# Reading a nanobody interface, mutation by mutation

Target, a DUF3081 family protein from Ferrimonas: MKNRLDVRMALRICDKTTRYGEKAGESYHLHGVTVEPLVDGYSVAVQDAQSKLLLQFHNRYQLDSEDEQAMTQFLQRLEWIDQHY

Starting nanobody: EVQLLESGGGLVQPGGSLRLSCAASGRTSSNYAMGWFRQAPGKGREFVATIRLSDGSTYYGDSVKGRFTISRDNSKNTAYLQMNSLRAEDTAVYYCAASPISILEPNLDFLYWYWGQGTQVTVSS

Modelled complex:
Amino acid sequence: MKNRLDVRMALRICDKTTRYGEKAGESYHLHGVTVEPLVDGYSVAVQDAQSKLLLQFHNRYQLDSEDEQAMTQFLQRLEWIDQHY
Amino acid sequence: EVQLLESGGGLVQPGGSLRLSCAASGRTSSNYAMGWFRQAPGKGREFVATIRLSDGSTYYGDSVKGRFTISRDNSKNTAYLQMNSLRAEDTAVYYCAASPISILEPNLDFLYWYWGQGTQVTVSS
Repeated sequence: MKNRLDVRMALRICDKTTRYGEKAGESYHLHGVTVEPLVDGYSVAVQDAQSKLLLQFHNRYQLDSEDEQAMTQFLQRLEWIDQHY
Repeated sequence: EVQLLESGGGLVQPGGSLRLSCAASGRTSSNYAMGWFRQAPGKGREFVATIRLSDGSTYYGDSVKGRFTISRDNSKNTAYLQMNSLRAEDTAVYYCAASPISILEPNLDFLYWYWGQGTQVTVSS
């Protein structure tokens, strides 16, 4: 797992996006971020156009990005949401 | 590294009362919310109640409002669920849960990191 992600911050993004974002089907959208609770009841996907973070039970996660710039931009977007909402 | 231990379940007649307890141990200072979910046989998990530890705010599922009361004793790292006016439809396994954030959407089970083993509550004549 990469140490670049604050898992508690990521959980706060899910919380805030669900609270303040717009719901579309099973997904919530806020500031270019999509949060989708998965059908297994334990996982949630957090993503933008180029990166996907899968939060799993017991604070595990998987983070995939198209490249390093995409990952950096994604993390910055999450931090911005956490600071402003 | 937080362990949750539920107690207080059992068999009770309709209209009766039970009090559930959830004692947290380990790195309890990292928990910011505690609550309960329940699951009846063949059904999905249902939100029951949560208390935010940061400010004491309480939240209840619609099916239990007015009958259940959640409270806390911070000196014991323990949350309590007082269940009054129990009905047959309250029969379920009750799971204590805790979250490392102060949660805004208490009904979302994926926001809770720690879970107890569950305690059975049976409401039957």

The site spans a helical stretch of the target, from R8 to Y20, and neighboring strands and loops. The nanobody meets it mainly through its CDR3 loop. Numbering is sequential along each chain, not by an antibody scheme. Every structure and binding change here is computed by a model, not measured.

Mutations are always in the nanobody. Each design is built on the running best and compared with it, beginning with the starting sequence.

## CDR3 on the helix and strands

Design 1 combines S30P and F110L. S30, in CDR1, grazes target R8, while F110 rests on target P37 and V44. How does it fare?

Result: It is predicted to bind far worse, with no reliable binding position. Leucine may fill the nonpolar patch less well than a ring, though the proline could also be responsible.

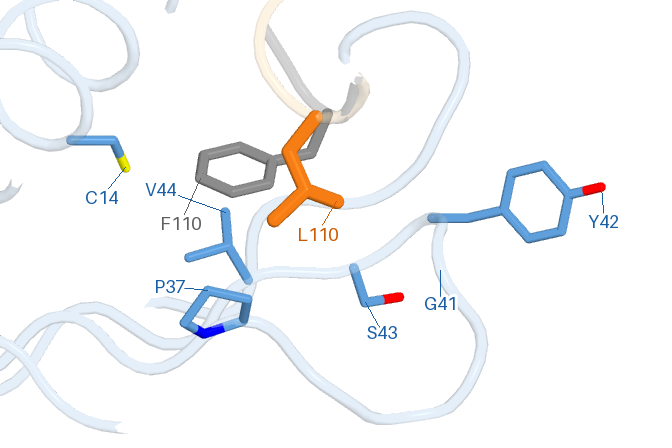
F110L is overlaid on the earlier pose near target P37 and V44, with the old side chain gray, the new orange and the target blue. In every panel, a dashed line is a polar contact in that particular model; the text counts only contacts that most of the models share.

Design 2 makes I101L and L111F. I101 touches target L11, R12 and D15, and L111 touches L11 and D15. What do these nonpolar swaps do?

Result: Predicted binding is far worse, and the model cannot settle on a complex. Both positions stay hydrophobic, so shape probably matters at one or both.

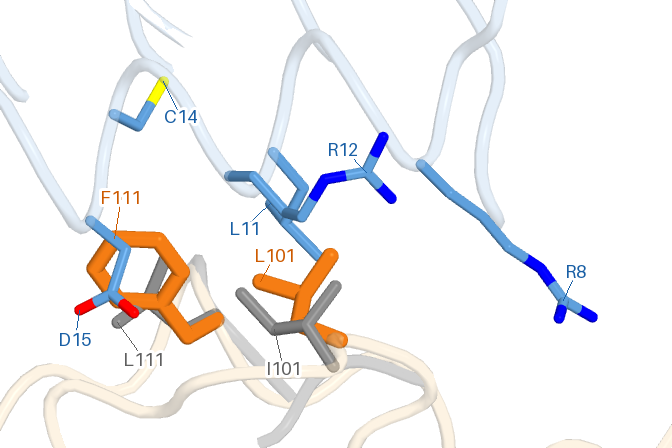
I101L and L111F are overlaid on the earlier pose near target L11, R12 and D15.

Design 3 carries P100V, E105Y and Y112H. P100 lies against target R8 and L11. E105 touches target T18, forms a salt bridge with R19 and hydrogen-bonds to D15 through its backbone. Y112 has no lasting contact. What follows?

Result: This design is predicted to bind far worse and has no dependable pose. Losing proline's rigidity or adding bulk at 105 could each contribute.

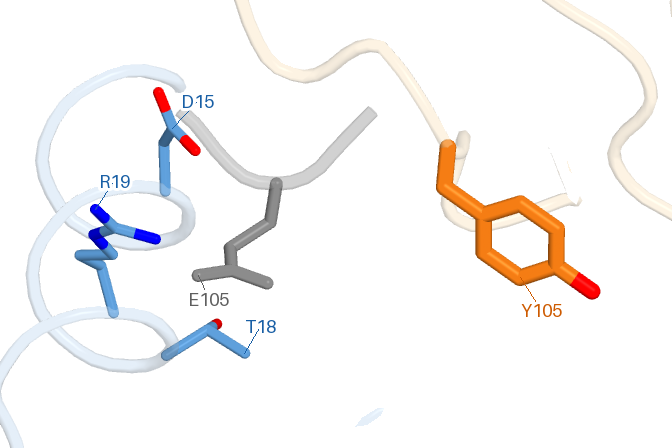
E105Y is overlaid on the earlier pose near target D15, T18 and R19.

Design 4 introduces I101H, I103R and L111R. All three original residues reach target D15, I103 only faintly, and I101 and L111 also cover L11. How do polar replacements compare?

Result: The nanobody is predicted to bind far worse, and its placement is uncertain. Arginine could pair with an aspartate, but stripping nonpolar cover from L11 may cost more.

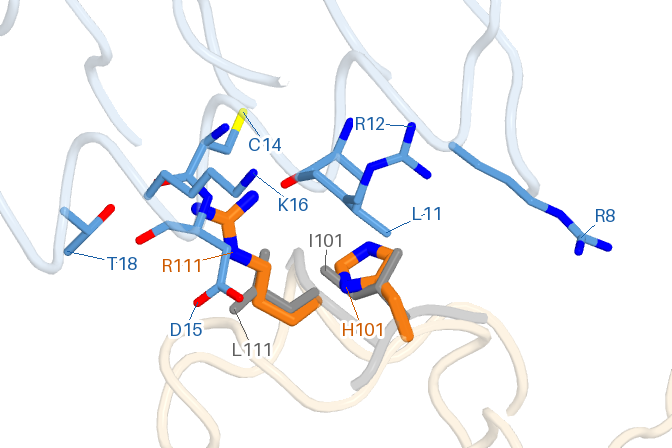
I101H and L111R are overlaid on the earlier pose near target L11, R12 and D15.

Design 5 pairs L108T with L111R. L108 leans on target T18, and L111 on L11 and D15. What happens?

Result: Again, predicted binding is far worse, without a trustworthy pose. L111R is shared with design 4, which casts suspicion on it, although it is never tested alone.

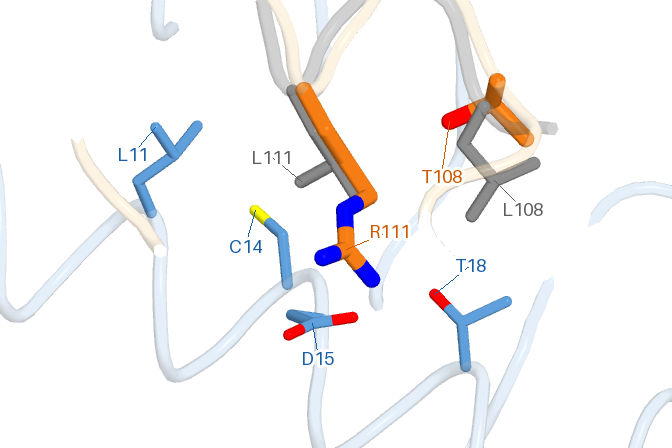
L111R and L108T are overlaid on the earlier pose near target L11, D15 and T18.

## The middle and far end of CDR3

Design 6 makes I103P and W113P. I103 brushes target D15, while W113 spreads over target V7, R8 and L11. What is the effect of two prolines?

Result: The design is predicted to bind better and becomes the running best. P113 keeps contact with L11 and makes a backbone-to-backbone hydrogen bond with target H58, while P103 still just brushes D15. Framework R45 now reaches target G41 and Y42, and I101 reaches R8, though contacts from L104 to K16, E105 to T18 and L111 to L11 disappear. The prolines may steady the loop in a more suitable shape.

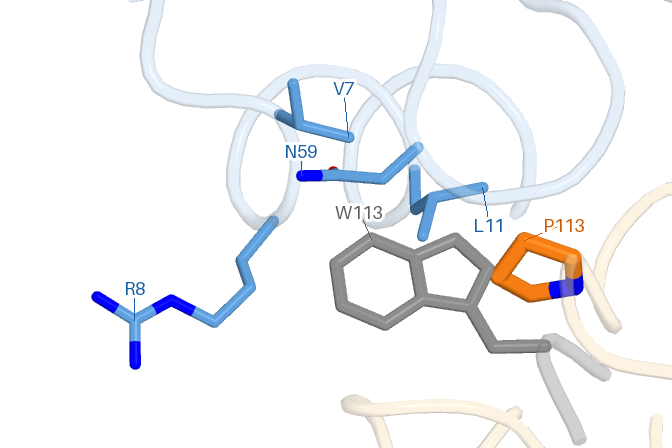
W113P is shown with target V7, R8, L11 and N59.

Design 7 tries S102D, L108I and L111I. S102 skims target D15, L108 meets T18, and L111 now lies against C14 and D15. Which way does it go?

Result: It is predicted to bind far worse, with no clear docking position. The new aspartate may repel D15, or isoleucine's earlier branching may fit the helix poorly.

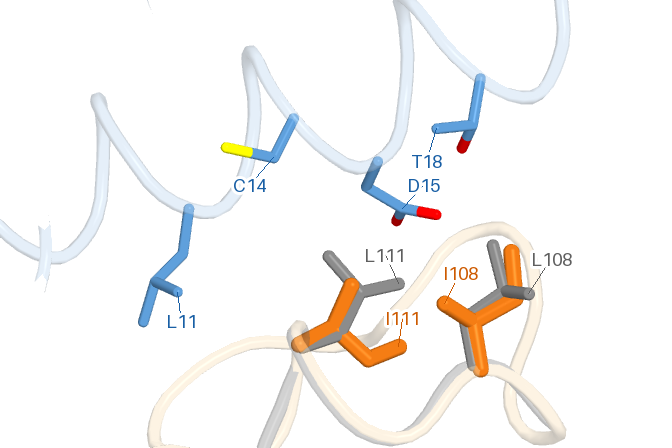
L111I and L108I are overlaid on the earlier pose near target C14, D15 and T18.

Design 8 combines L104V and Y114F. L104 contacts target D15, R19 and Y20, with a backbone hydrogen bond to D15. Y114 sits against target H58. What does trimming both do?

Result: The pair is predicted to bind far worse. V104 keeps the hydrogen bond and R19 contact but no longer nestles against D15 or Y20, while F114 touches both H58 and N59. Valine's shorter reach is a plausible cause, as is the lost hydroxyl at 114.

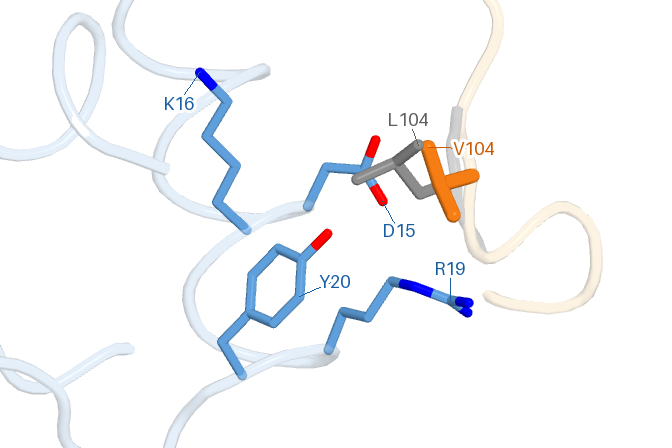
L104V is shown with target D15, R19 and Y20.

Design 9 makes F110W and Y114L. F110 now touches target T18, P37 and V44, and Y114 touches H58. How does it compare?

Result: Predicted binding is worse. W110 retains P37 and V44 and trades T18 for C14 and V35, while L114 hardly reaches H58. The larger ring finds room, so the cost may lie at 114.

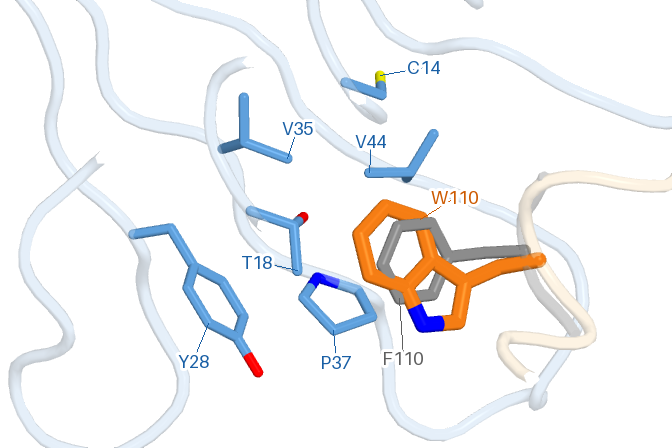
F110W is shown with target C14, V35, P37 and V44.

Design 10 brings S102Q, L108V and Y114E. S102 skims target D15, L108 meets T18, and Y114 rests on H58. What is the outcome?

Result: These mutations are predicted to bind better together, and all enter the running best. E114 stays against H58 and hydrogen-bonds to both H58 and N59. Q102 and V108 make only faint contact, and F110 shifts from T18 to V35. The new hydrogen bonds are the likeliest explanation, though no design isolates them.

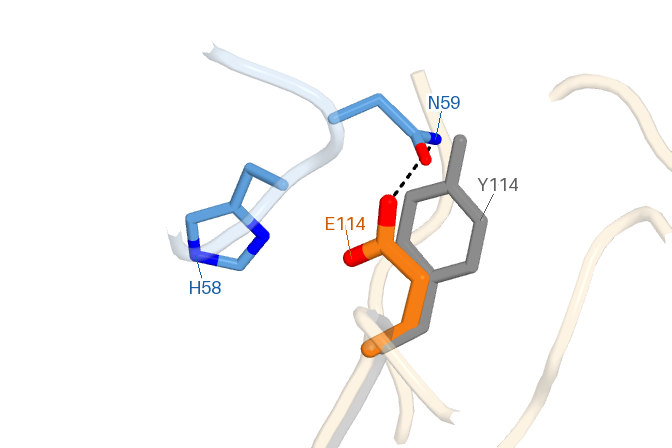
Y114E is shown with target H58 and N59.

## Around target D15 and H58

Design 11 makes P103G, L104R and E105G. P103 grazes target D15. L104 and E105 both touch R19, E105 through a salt bridge, and both bond to D15 through their backbones. What happens to this turn?

Result: The model predicts far worse binding and cannot place the nanobody reliably. Glycines may loosen the turn, and R104 brings positive charge toward target R19.

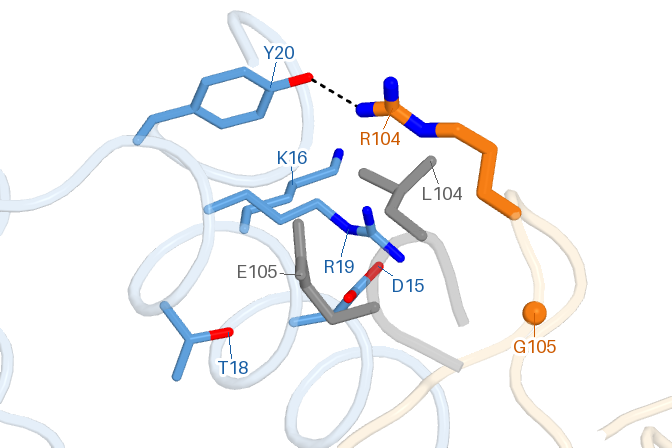
L104R and E105G are shown with target D15, K16 and R19.

Design 12 pairs P103G with E114R. P103 has little target contact, while E114 hydrogen-bonds to target H58 and N59. How does it fare?

Result: It is predicted to bind far worse, with an unresolved pose. Arginine cannot accept hydrogen bonds as glutamate does, and glycine removes a backbone restraint. Either could matter.

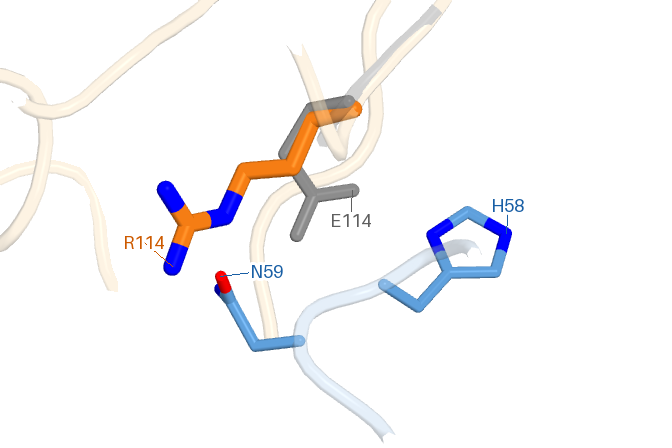
E114R is overlaid on the earlier pose near target H58 and N59.

Design 13 carries F110M, P113Y and E114S. F110 covers target V35, P37 and V44. P113 touches L11 and N59 and bonds to the H58 backbone, and E114 bonds to H58 and N59. What follows?

Result: Far worse binding is predicted, and no convincing complex emerges. The strand patch and the H58 region are disturbed together, so the cause cannot be narrowed down.

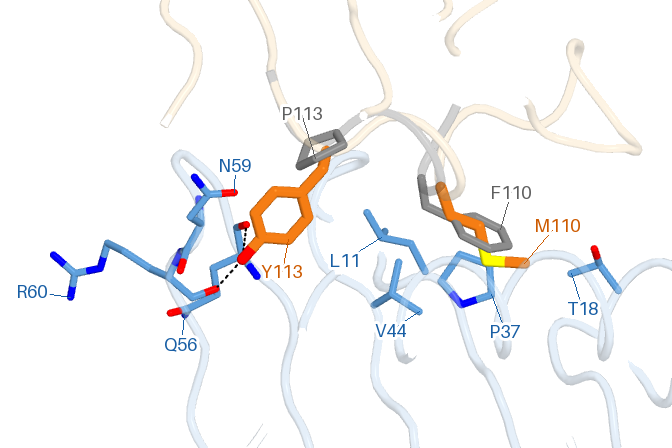
P113Y and F110M are shown with target L11, P37, V44 and N59.

## From target R8 and R19 across to G41

Design 14 makes I101E and F110K. I101 lies along target R8, L11 and R12, and F110 on V35, P37 and V44. What do charges do here?

Result: The nanobody is predicted to bind far worse and has no secure pose. Glutamate might complement the arginines, but both charges would have to shed water against nonpolar surface, which is probably costly.

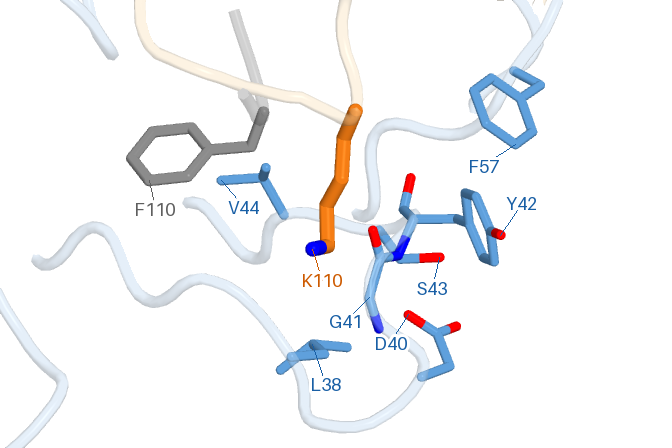
F110K is shown with target D40, Y42, V44 and F57.

Design 15 combines P100K, E105A and F110L. P100 contacts target R8 and L11, E105 engages D15 and R19, and F110 covers V35, P37 and V44. How does it compare?

Result: Predicted binding is far worse, with the placement in doubt. Lysine may repel R8, alanine offers no polar side chain, and F110L recurs from design 1.

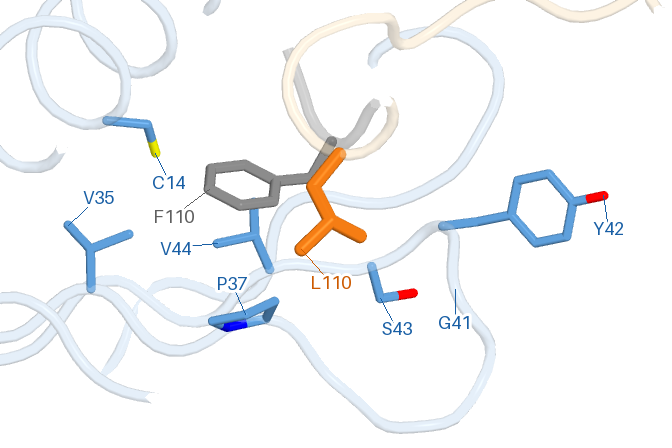
F110L is overlaid on the earlier pose near target V35, P37 and V44.

Design 16 makes E105N, V108L and D109T. E105 has its salt bridge with target R19 and backbone bond to D15. V108 and D109 only brush target T18 and G41, respectively. What is the effect?

Result: It is predicted to bind better and takes over as the running best. N105 gives up the salt bridge but keeps its backbone bond and adds hydrogen bonds to D15's side chain and backbone. L108 regains T18, and T109 bonds to the G41 backbone, while R45 loses its bond there. F110 trades V35 for C14 and Y42. Unlike glutamate, asparagine can donate hydrogen bonds to D15, which may help, but the three mutations share the credit.

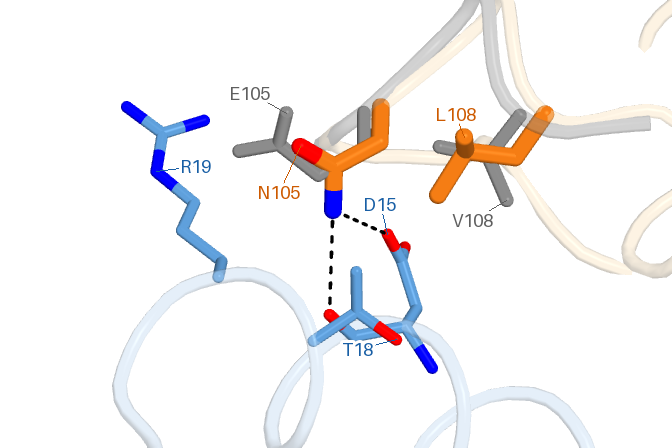
E105N and V108L are shown with target D15, T18 and R19.

Design 17 tries I101T, L104F and T109N. I101 touches target R8, L11 and R12. L104 lies against D15 and R19, bonding to both through its backbone, and T109 bonds to G41. What happens?

Result: This combination is predicted to bind far worse. T101 loses R12, F104 loses the hydrogen bond to R19, and N109 only grazes G41. F110 also slips away from C14 and Y42. These small losses probably add up.

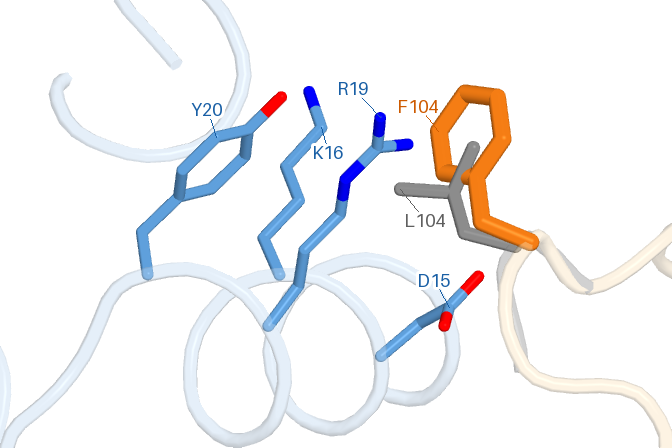
L104F is shown with target D15, R19 and Y20.

## What the target wants

Design 16 is the best overall, with a confidently modelled interface and far better predicted binding than the start. It carries S102Q, I103P, E105N, D109T, W113P and Y114E, with the original L108 restored.

Final nanobody: EVQLLESGGGLVQPGGSLRLSCAASGRTSSNYAMGWFRQAPGKGREFVATIRLSDGSTYYGDSVKGRFTISRDNSKNTAYLQMNSLRAEDTAVYYCAASPIQPLNPNLTFLYPEWGQGTQVTVSS

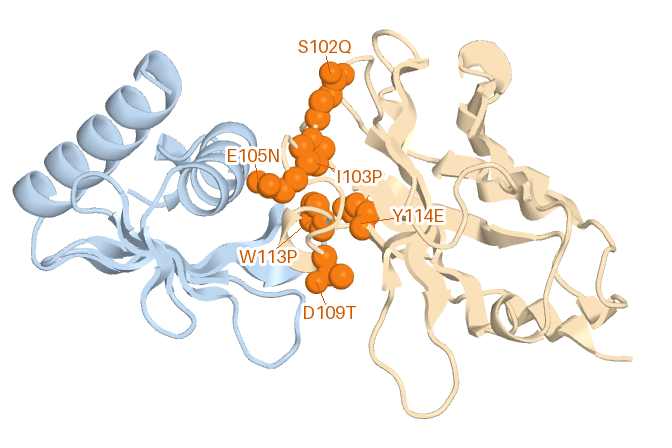
The final complex shows the target in pale blue, the nanobody in pale orange and the changed side chains as orange spheres.

Because mutations always come in groups, these preferences are inferences. Along the helix, the predictions favor closely fitting nonpolar side chains: P100 and I101 against target R8 and L11, L104 against D15 and R19, L108 against T18, and L111 against C14 and D15. They favor phenylalanine at 110, over target C14, P37, Y42 and V44.

Around those contacts, they favor well-placed hydrogen bonds: N105 to target D15, T109 to G41, and E114 and the P113 backbone to H58. Prolines at 103 and 113 may hold this arrangement, while framework R45 and W115 add contact with target Y42.

The predictions argue against charges at 100, 101, 104, 110 or 111, glycine at 103, and arginine at 114. Even modest hydrophobic swaps at 101, 104, 110 and 111 appear only in designs predicted to bind worse, so matching the target's shape seems as important as matching its chemistry.